Q: The target is a DUF1120 domain-containing protein from Lysobacter lactosilyticus.

Target sequence: MKLFPSLLASGVLVFAVGNAHASTADLSVTGSITPDACTMSLTNNGDVDLGILDISTMNGAAVNPLVDQVVDVAIACTAPVKFATIATEDRPGTSYTPGNDYFGLNNAANGAPIGHYTIKAGTGMADGTAATVISSLDVLAWTSPAGGVKVEHGTGAKYTAVGSTVSGPAAATNASWKLTISPTIAPVDTLALTGPQDIDGRMTLTVVYL

Starting minibinder: PEDVDTTAPPDATSLPVEFNGKRYEVELPGHKPIKDYKIGELYNAPFTDDDGKRWILHFRVSKK

Predicted complex (target, then binder):
């Protein structure tokens, strides 16, 4: 009793094999379908204001680390969902320091990189309970480095999630974590500033379902 | 009631899903066969319908 097309001559061989053995056990799958209705929210809509930087107080010949900024990331869904996020650098080629863990702040008018920032993720929550912030290159093996998960882009991009290193990402209706952003301004002599200069960094977090 | 209630061979990497009168082949998350999913655990597979709208299949695997 198979509901295959009845007039395919070569298909008869395939049909006859499909249910011949008791040793083959199919698995049952049950579930529901909802619209993709997870939303991400960020502190101040993801806008990080570094304020007005007085270049007279900054290093001319050395880098200028700035005060860390914290962005809260929250993801809210209509049902429990396993997910991760992955980052994209939106100002490629503008980082003062090369590397997949350095994000750009765009270039000054003279074409010099204004600086860079790095990002660490930590302080995870899943459905009101603390959860470990974890990372993976392949969504199969998960780690939680001491000092937080480093956010990377490009060929080193890693999936970031909340859960455990043993079980992987937790299925959560609501999840959150903190991004600590550590900006650095290039040696200001390299920028040849003649007036106010906007700092213009941008990255995109993308939700990936698991 | 369940939107999906079906069976799959243990080496399947996708699920046939009938939704709104159309058939879709929904890829399993994590690029692994159905046998490697933990029984009773919730998993999520996104798919796009023929109109370009995005959906999430929330599914569990059990042994029958």

A: All structures and binding effects here are computed predictions, not experimental results.

Q: What do the binder mutations Phe19Ser, Ile34Val and Leu42Phe do?

A: The mutant underperforms in silico, with no reliable bound structure. In the starting binder, Phe19 rests on target Ile33, Ile34 on target Leu27 and Val29, and Leu42 on target Pro80. Shrinking the first two may weaken hydrophobic packing, though no mutation can be singled out.

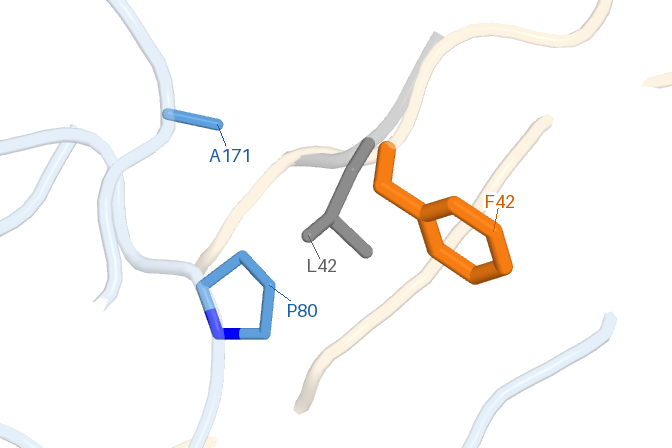
Leu42Phe near target Pro80 and Ala171, overlaid on the earlier pose, with old side chains gray, new ones orange and target residues blue. In every panel, a dashed line is a polar contact in that particular model; the discussion ignores those that don't recur across predictions.

Q: How about Val4Ala, Lys35Arg and Ile56Met?

A: They are predicted to diminish binding, and the placement becomes uncertain. Binder Val4 and Ile56 make backbone hydrogen bonds with target Gly31 and Thr34, respectively, and Ile56 also lies against target Asp36 and Tyr209. Both lose beta-branched side chains, which generally favor strands. Binder Lys35 only grazes target Leu27.

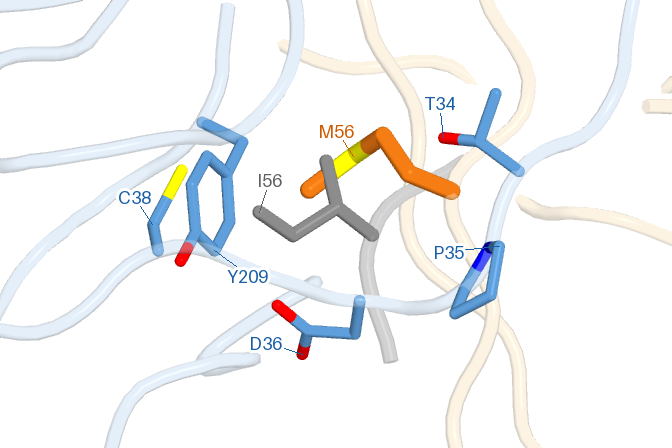
Ile56Met beside target Thr34, Asp36 and Tyr209.

Q: And Ile56Met with Val17Tyr and Trp55Arg?

A: The modelled interface deteriorates sharply, leaving no dependable pose. Binder Trp55 covers target Ile33, Thr34 and Pro35, so arginine puts a charge on a largely nonpolar patch. That is a plausible cost, though tyrosine also adds bulk where binder Val17 skims target Ile33.

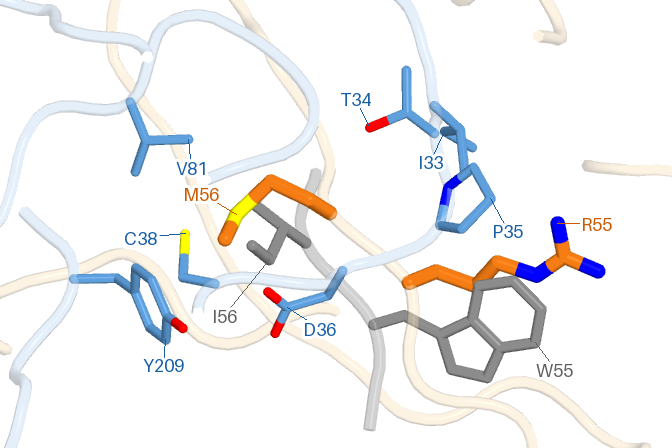
Ile56Met and Trp55Arg near target Ile33, Thr34, Pro35 and Tyr209.

Q: What follows from Phe19Tyr, Pro46Arg and Ile56Asp?

A: This mutant underperforms in silico and cannot be placed with confidence. Binder Pro46 and Ile56 both lean on target Tyr209, and both become charged. Aspartate could also repel target Asp36, while tyrosine brings a hydroxyl to the contact with target Ile33.

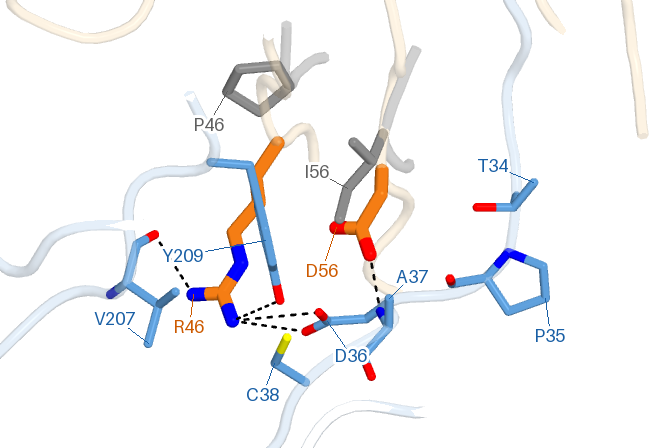
Ile56Asp and Pro46Arg around target Asp36 and Tyr209.

Q: What about Glu2Val, Glu41Gln and Arg60Glu?

A: Binding is predicted to diminish, with no trustworthy pose. Glutamine cannot keep binder Glu41's salt bridge to target Lys82, and valine lacks the polar group of binder Glu2, which hydrogen-bonds to the backbone of target Gly31. Binder Arg60 pairs with target Thr30 through its backbone, so the effect of reversing its charge is unclear.

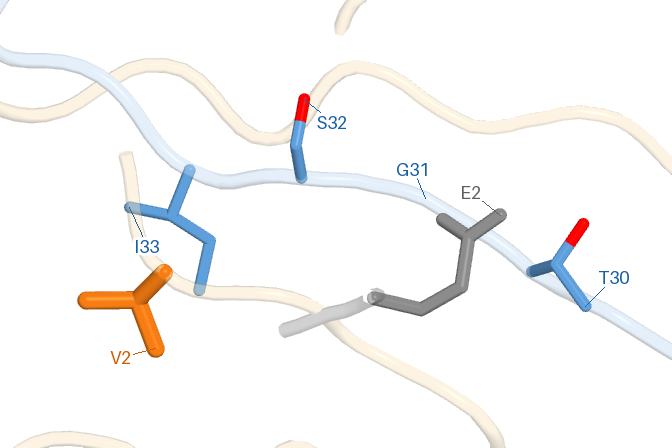
Glu2Val near target Thr30 and Gly31, superimposed on the earlier pose.

Q: What happens with Thr6Val, Pro29Phe and Lys32Arg?

A: The modelled interface improves greatly, and this becomes the parent sequence. Binder Pro29 rested only on target Leu210, whereas Phe29 also reaches target Val139, Tyr159 and Val208, a hydrophobic cluster suited to an aromatic ring. Binder Val6 keeps the backbone bond to target Val29 and now packs against it. Binder Arg32 settles on target Leu140, where lysine had no lasting contact. Elsewhere, binder Thr7 gains target Asp26 and binder Asp3 loses its packing on target Ile33. Added nonpolar contact probably explains the gain, but the mutations share the credit.

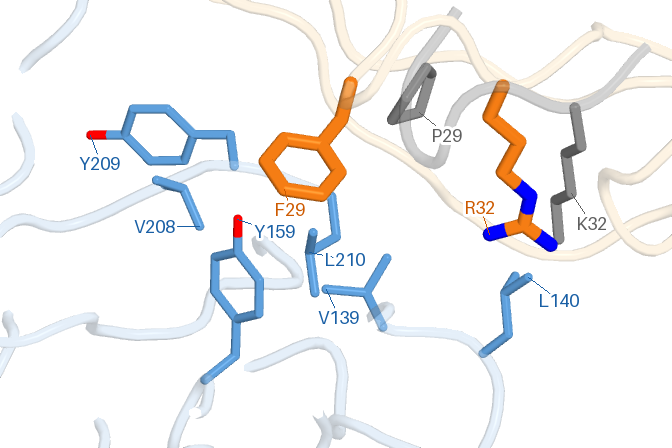
Pro29Phe and Lys32Arg among target Val139, Leu140, Tyr159, Val208 and Leu210.

Q: On that parent sequence, what do Asp3Phe, Leu42Phe and Phe59Lys do?

A: They are predicted to diminish binding severely, and no convincing complex forms. Binder Phe59 sits against target Val29, where lysine's charge is likely unwelcome. The new rings replace binder Leu42, on target Pro80, and binder Asp3, which brushes target Gly31 and Ser32.

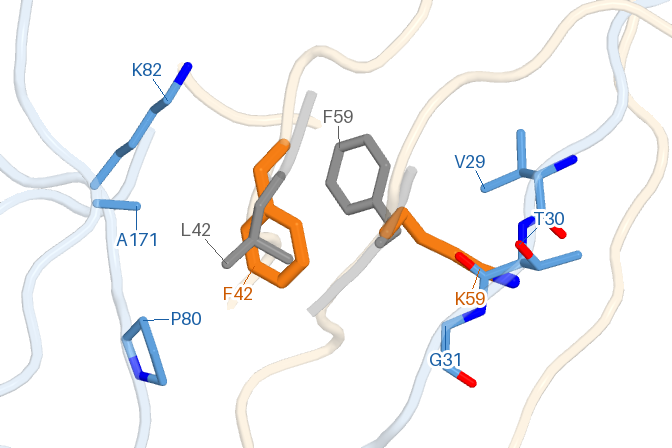
Leu42Phe and Phe59Lys near target Pro80 and Val29, overlaid on the earlier pose.

Q: How do Pro9Ser, Gly30Lys and His31Gly fare?

A: The modelled interface is essentially unchanged, and the parent sequence stays. Binder Ser9 grazes target Asp26 as proline did, and binder position 31 still has no steady partner. Binder Lys30 gains a hydrogen bond to target Tyr159, without net benefit for the set.

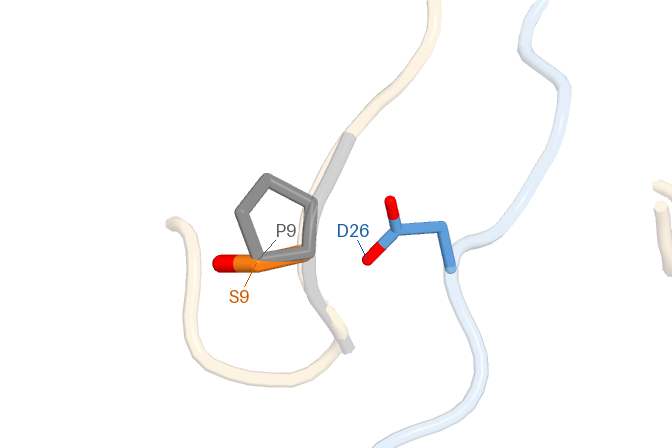
Pro9Ser beside target Asp26.

Q: And Ala8His, Asn44Ile and Arg54Lys?

A: The mutant underperforms badly in silico, with its position unresolved. Binder Asn44 lies on target Val81 and hydrogen-bonds to the backbone of target Lys82, a bond that isoleucine's side chain cannot make. Lysine may not reproduce binder Arg54's salt bridge with target Asp36, and histidine may crowd the spot where binder Ala8 pairs with target Leu27.

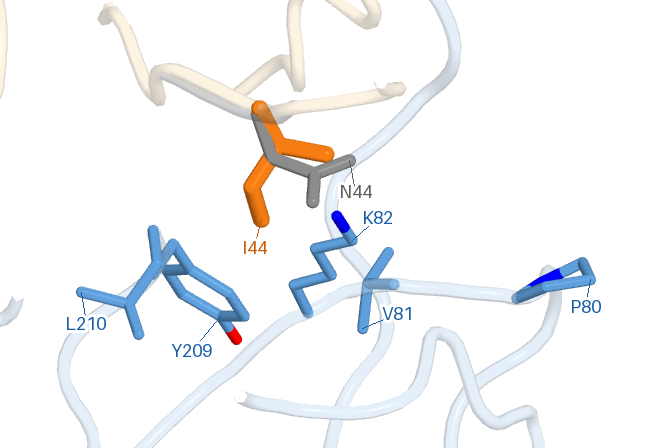
Asn44Ile near target Val81 and Lys82.

Q: What comes of Arg32Leu, Phe59Ser and Lys64Tyr?

A: The modelled interface deteriorates markedly, and no pose is reliable. Serine is small and polar, so it probably leaves target Val29 poorly covered. The other mutations alter binder Arg32, on target Leu140, and binder Lys64, which runs along target Asp26, Leu27 and Ser28.

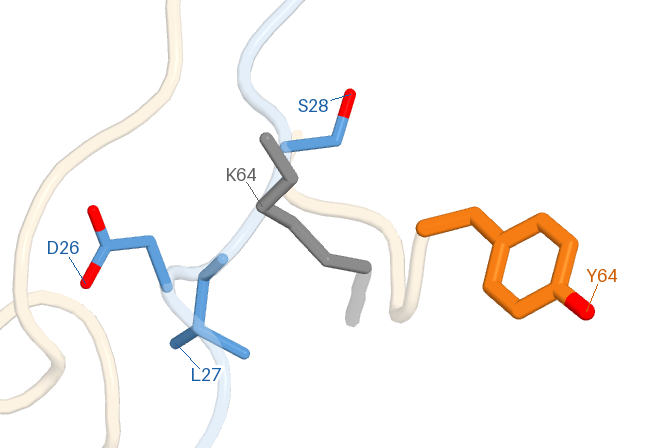
Lys64Tyr alongside target Asp26, Leu27 and Ser28.

Q: What about Ala8Gly, Ile56Leu and Phe59Leu?

A: They are predicted to diminish binding. All three binder positions keep their contacts: Gly8 with target Leu27, Leu56 with target Thr34, Asp36 and Tyr209, and Leu59 with target Val29. However, binder Ile34 slips off target Val29. Looser packing or a more flexible strand could be responsible.

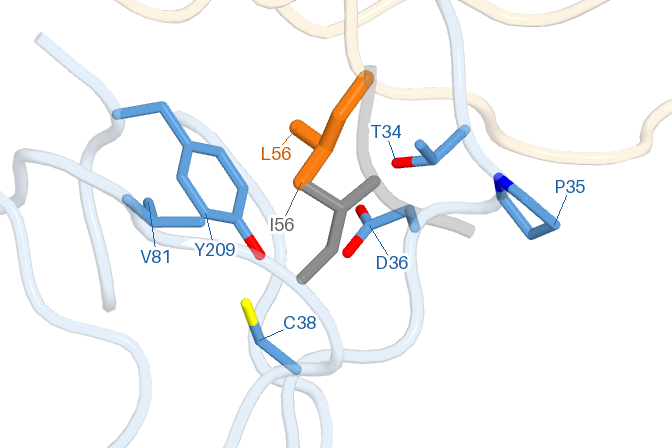
Ile56Leu beside target Thr34, Asp36 and Tyr209.

Q: How does the binder respond to Arg32Tyr, Lys38Tyr and Leu57Met?

A: It underperforms in silico. Binder Tyr32 stays on target Leu140 and adds a hydrogen bond to the backbone of target Asp138, and binder Met57 still meets target Ile33. Binder position 38 loses only a faint touch on target Val166 and Ser167, while binder Asp3 and Asn44 gain contacts. These changes do not explain the decline.

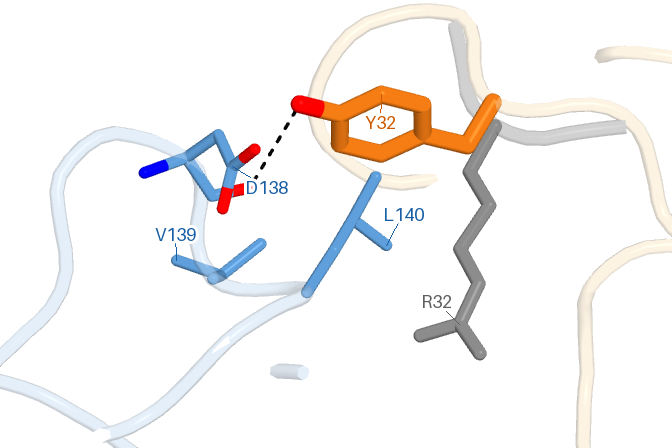
Arg32Tyr near target Asp138 and Leu140.

Q: What is the effect of Pro1Ser, Tyr43Val and Asn44Ser?

A: They are predicted to boost binding, and the mutant becomes the parent sequence. Binder Ser44 keeps the hydrogen bond to the backbone of target Lys82, trades packing on target Val81 for Tyr209, and pairs backbones with target Leu210. Binder Val43 gives up most of tyrosine's contact with target Lys82 and Leu210, and binder Ser1 only skims the target. Binder His58 gains a hydrogen bond to the backbone of target Pro80, while binder Thr7 leaves target Asp26. Smaller side chains may let this strand sit closer.

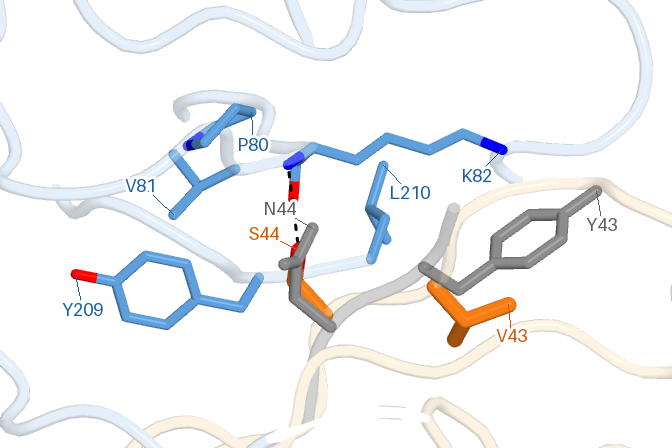
Asn44Ser and Tyr43Val near target Lys82, Tyr209 and Leu210.

Q: From there, what do Leu42Met, His58Lys and Phe59Met do?

A: The modelled interface deteriorates substantially. Binder Lys58 keeps the backbone pairing with target Ser32 and reaches target Val81, but loses histidine's hydrogen bonds to target Thr34 and Pro80. Binder Met42 only brushes target Pro80, while Met59 remains on target Val29. Binder Ser44 also loses its hold on target Lys82 and Tyr209, and binder Val6 its packing on target Val29, suggesting a wider loosening.

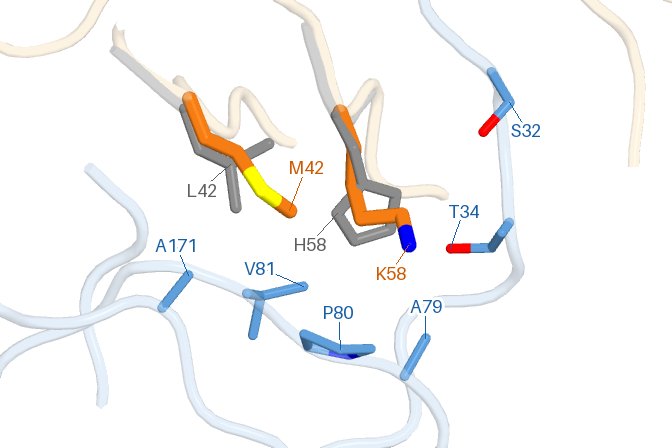
His58Lys and Leu42Met around target Ser32, Thr34, Pro80 and Val81.

Q: And Val6Phe, Phe47His and Lys63Leu?

A: In silico, the mutant underperforms. Binder Phe6 retains valine's contacts with target Val29 and binder Leu63 remains peripheral, but the more polar His47 loses target Ile33. Binder Val4, Arg32 and Ile34 also lose packing on target Ile33, Leu140 and Val29, respectively. New contacts near the binder's N-terminus apparently fail to compensate.

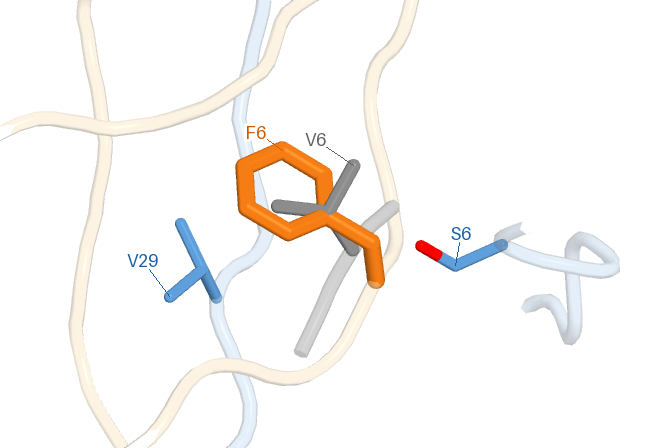
Val6Phe near target Ser6 and Val29, with the old binder superimposed on the new pose.

Q: What about Val43Tyr, Arg60Glu and Ser62Glu?

A: Binding is predicted to diminish. Both binder glutamates keep their backbone pairing, Glu62 adds a hydrogen bond and packing with target Thr30, and binder Tyr43 regains target Lys82 and Leu210. Yet binder Ser44 loses target Lys82 and Tyr209, and binder His58 loses its bond to target Pro80. Those losses may outweigh the gains.

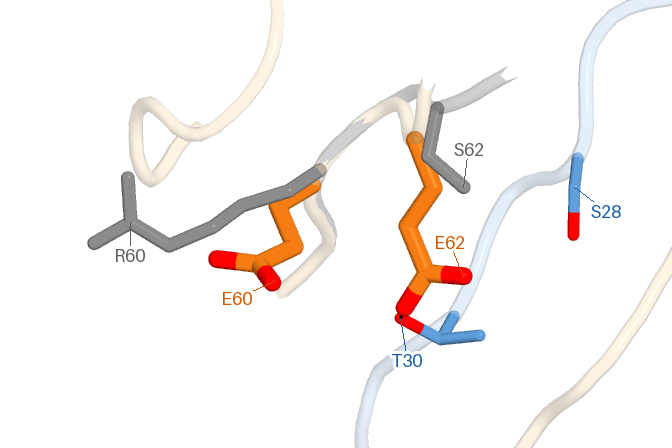
Ser62Glu and Arg60Glu beside target Ser28 and Thr30.

Q: How do Phe29Asn, Ser44Asn and Ile56Val turn out?

A: The modelled interface deteriorates steeply, with no credible pose. Asparagine is a poor substitute for binder Phe29 in the target's hydrophobic cluster, and valine offers less surface to target Tyr209. Earlier parent sequences accommodate binder Asn44, so that reversal seems a less likely cause.

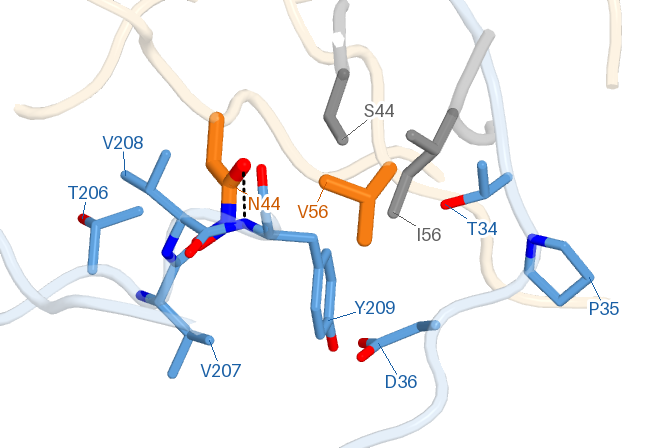
Ile56Val and Ser44Asn near target Thr34, Asp36 and Tyr209.

Q: And Ser44Trp, Phe47Trp and Arg60Asn?

A: The mutant underperforms heavily in silico and has no well-defined placement. Tryptophan may be too large where binder Ser44 fits among target Lys82, Tyr209 and Leu210. A bigger ring also replaces binder Phe47 on target Ile33, and asparagine is a weak strand former where binder Arg60 pairs with target Thr30.

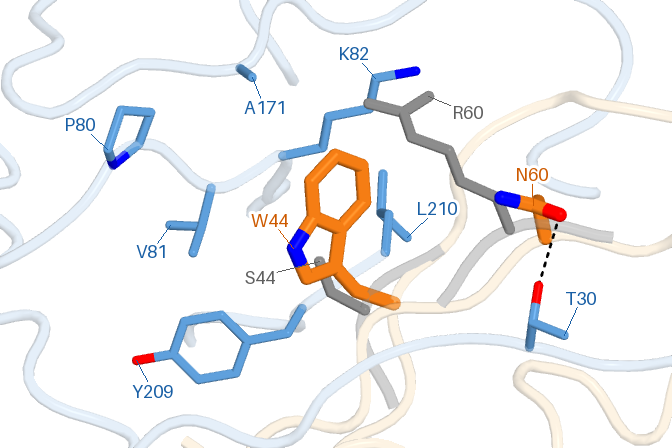
Ser44Trp and Arg60Asn near target Lys82, Tyr209, Leu210 and Thr30.

Q: Which design is best overall?

A: The one carrying Pro1Ser, Thr6Val, Pro29Phe, Lys32Arg, Tyr43Val and Asn44Ser. It far outperforms the starting binder in silico, with a confidently modelled interface.

Final sequence: SEDVDVTAPPDATSLPVEFNGKRYEVELFGHRPIKDYKIGELVSAPFTDDDGKRWILHFRVSKK

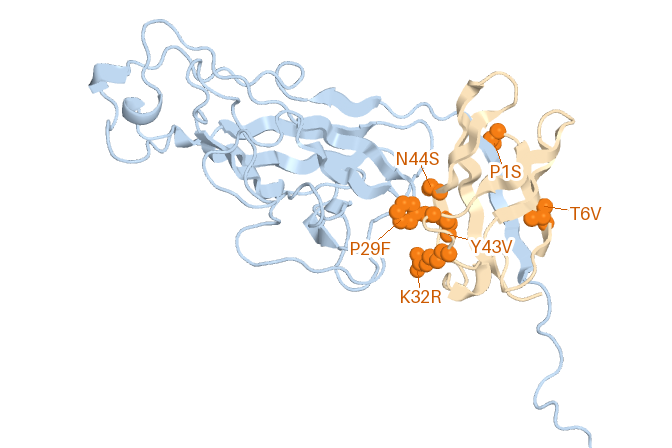
The final complex, with the target pale blue, the binder pale orange and the side chains that differ from the start as orange spheres.

Q: What does this target want from a binder?

A: The predictions favor two binder strands, residues 2 to 8 and 54 to 62, pairing through their backbones with the target stretch from Leu27 to Asp36. Hydrophobic side chains enclose that stretch: binder Val6, Leu15, Ile34, Phe59 and Val61 around target Leu27 and Val29, and binder Val4, Phe19, Phe47, Trp55 and Leu57 around target Ile33.

They also favor an aromatic ring at binder position 29 for target Val139, Tyr159, Val208 and Leu210, with binder Arg32 on target Leu140. Nonpolar binder Pro46 and Ile56 suit target Tyr209, as binder Leu42 suits target Pro80. Small binder Val43 and hydrogen-bonding Ser44 work as a pair, binder His58 bonds to target Thr34 and Pro80, and binder Glu41 and Arg54 form salt bridges with target Lys82 and Asp36.

The predictions disfavor mutants that put polar or charged groups on the hydrophobic patches, add bulk at binder position 44, or replace binder Ile56 or Phe59, even conservatively. Since mutations always come in groups, these preferences for individual positions remain inferences.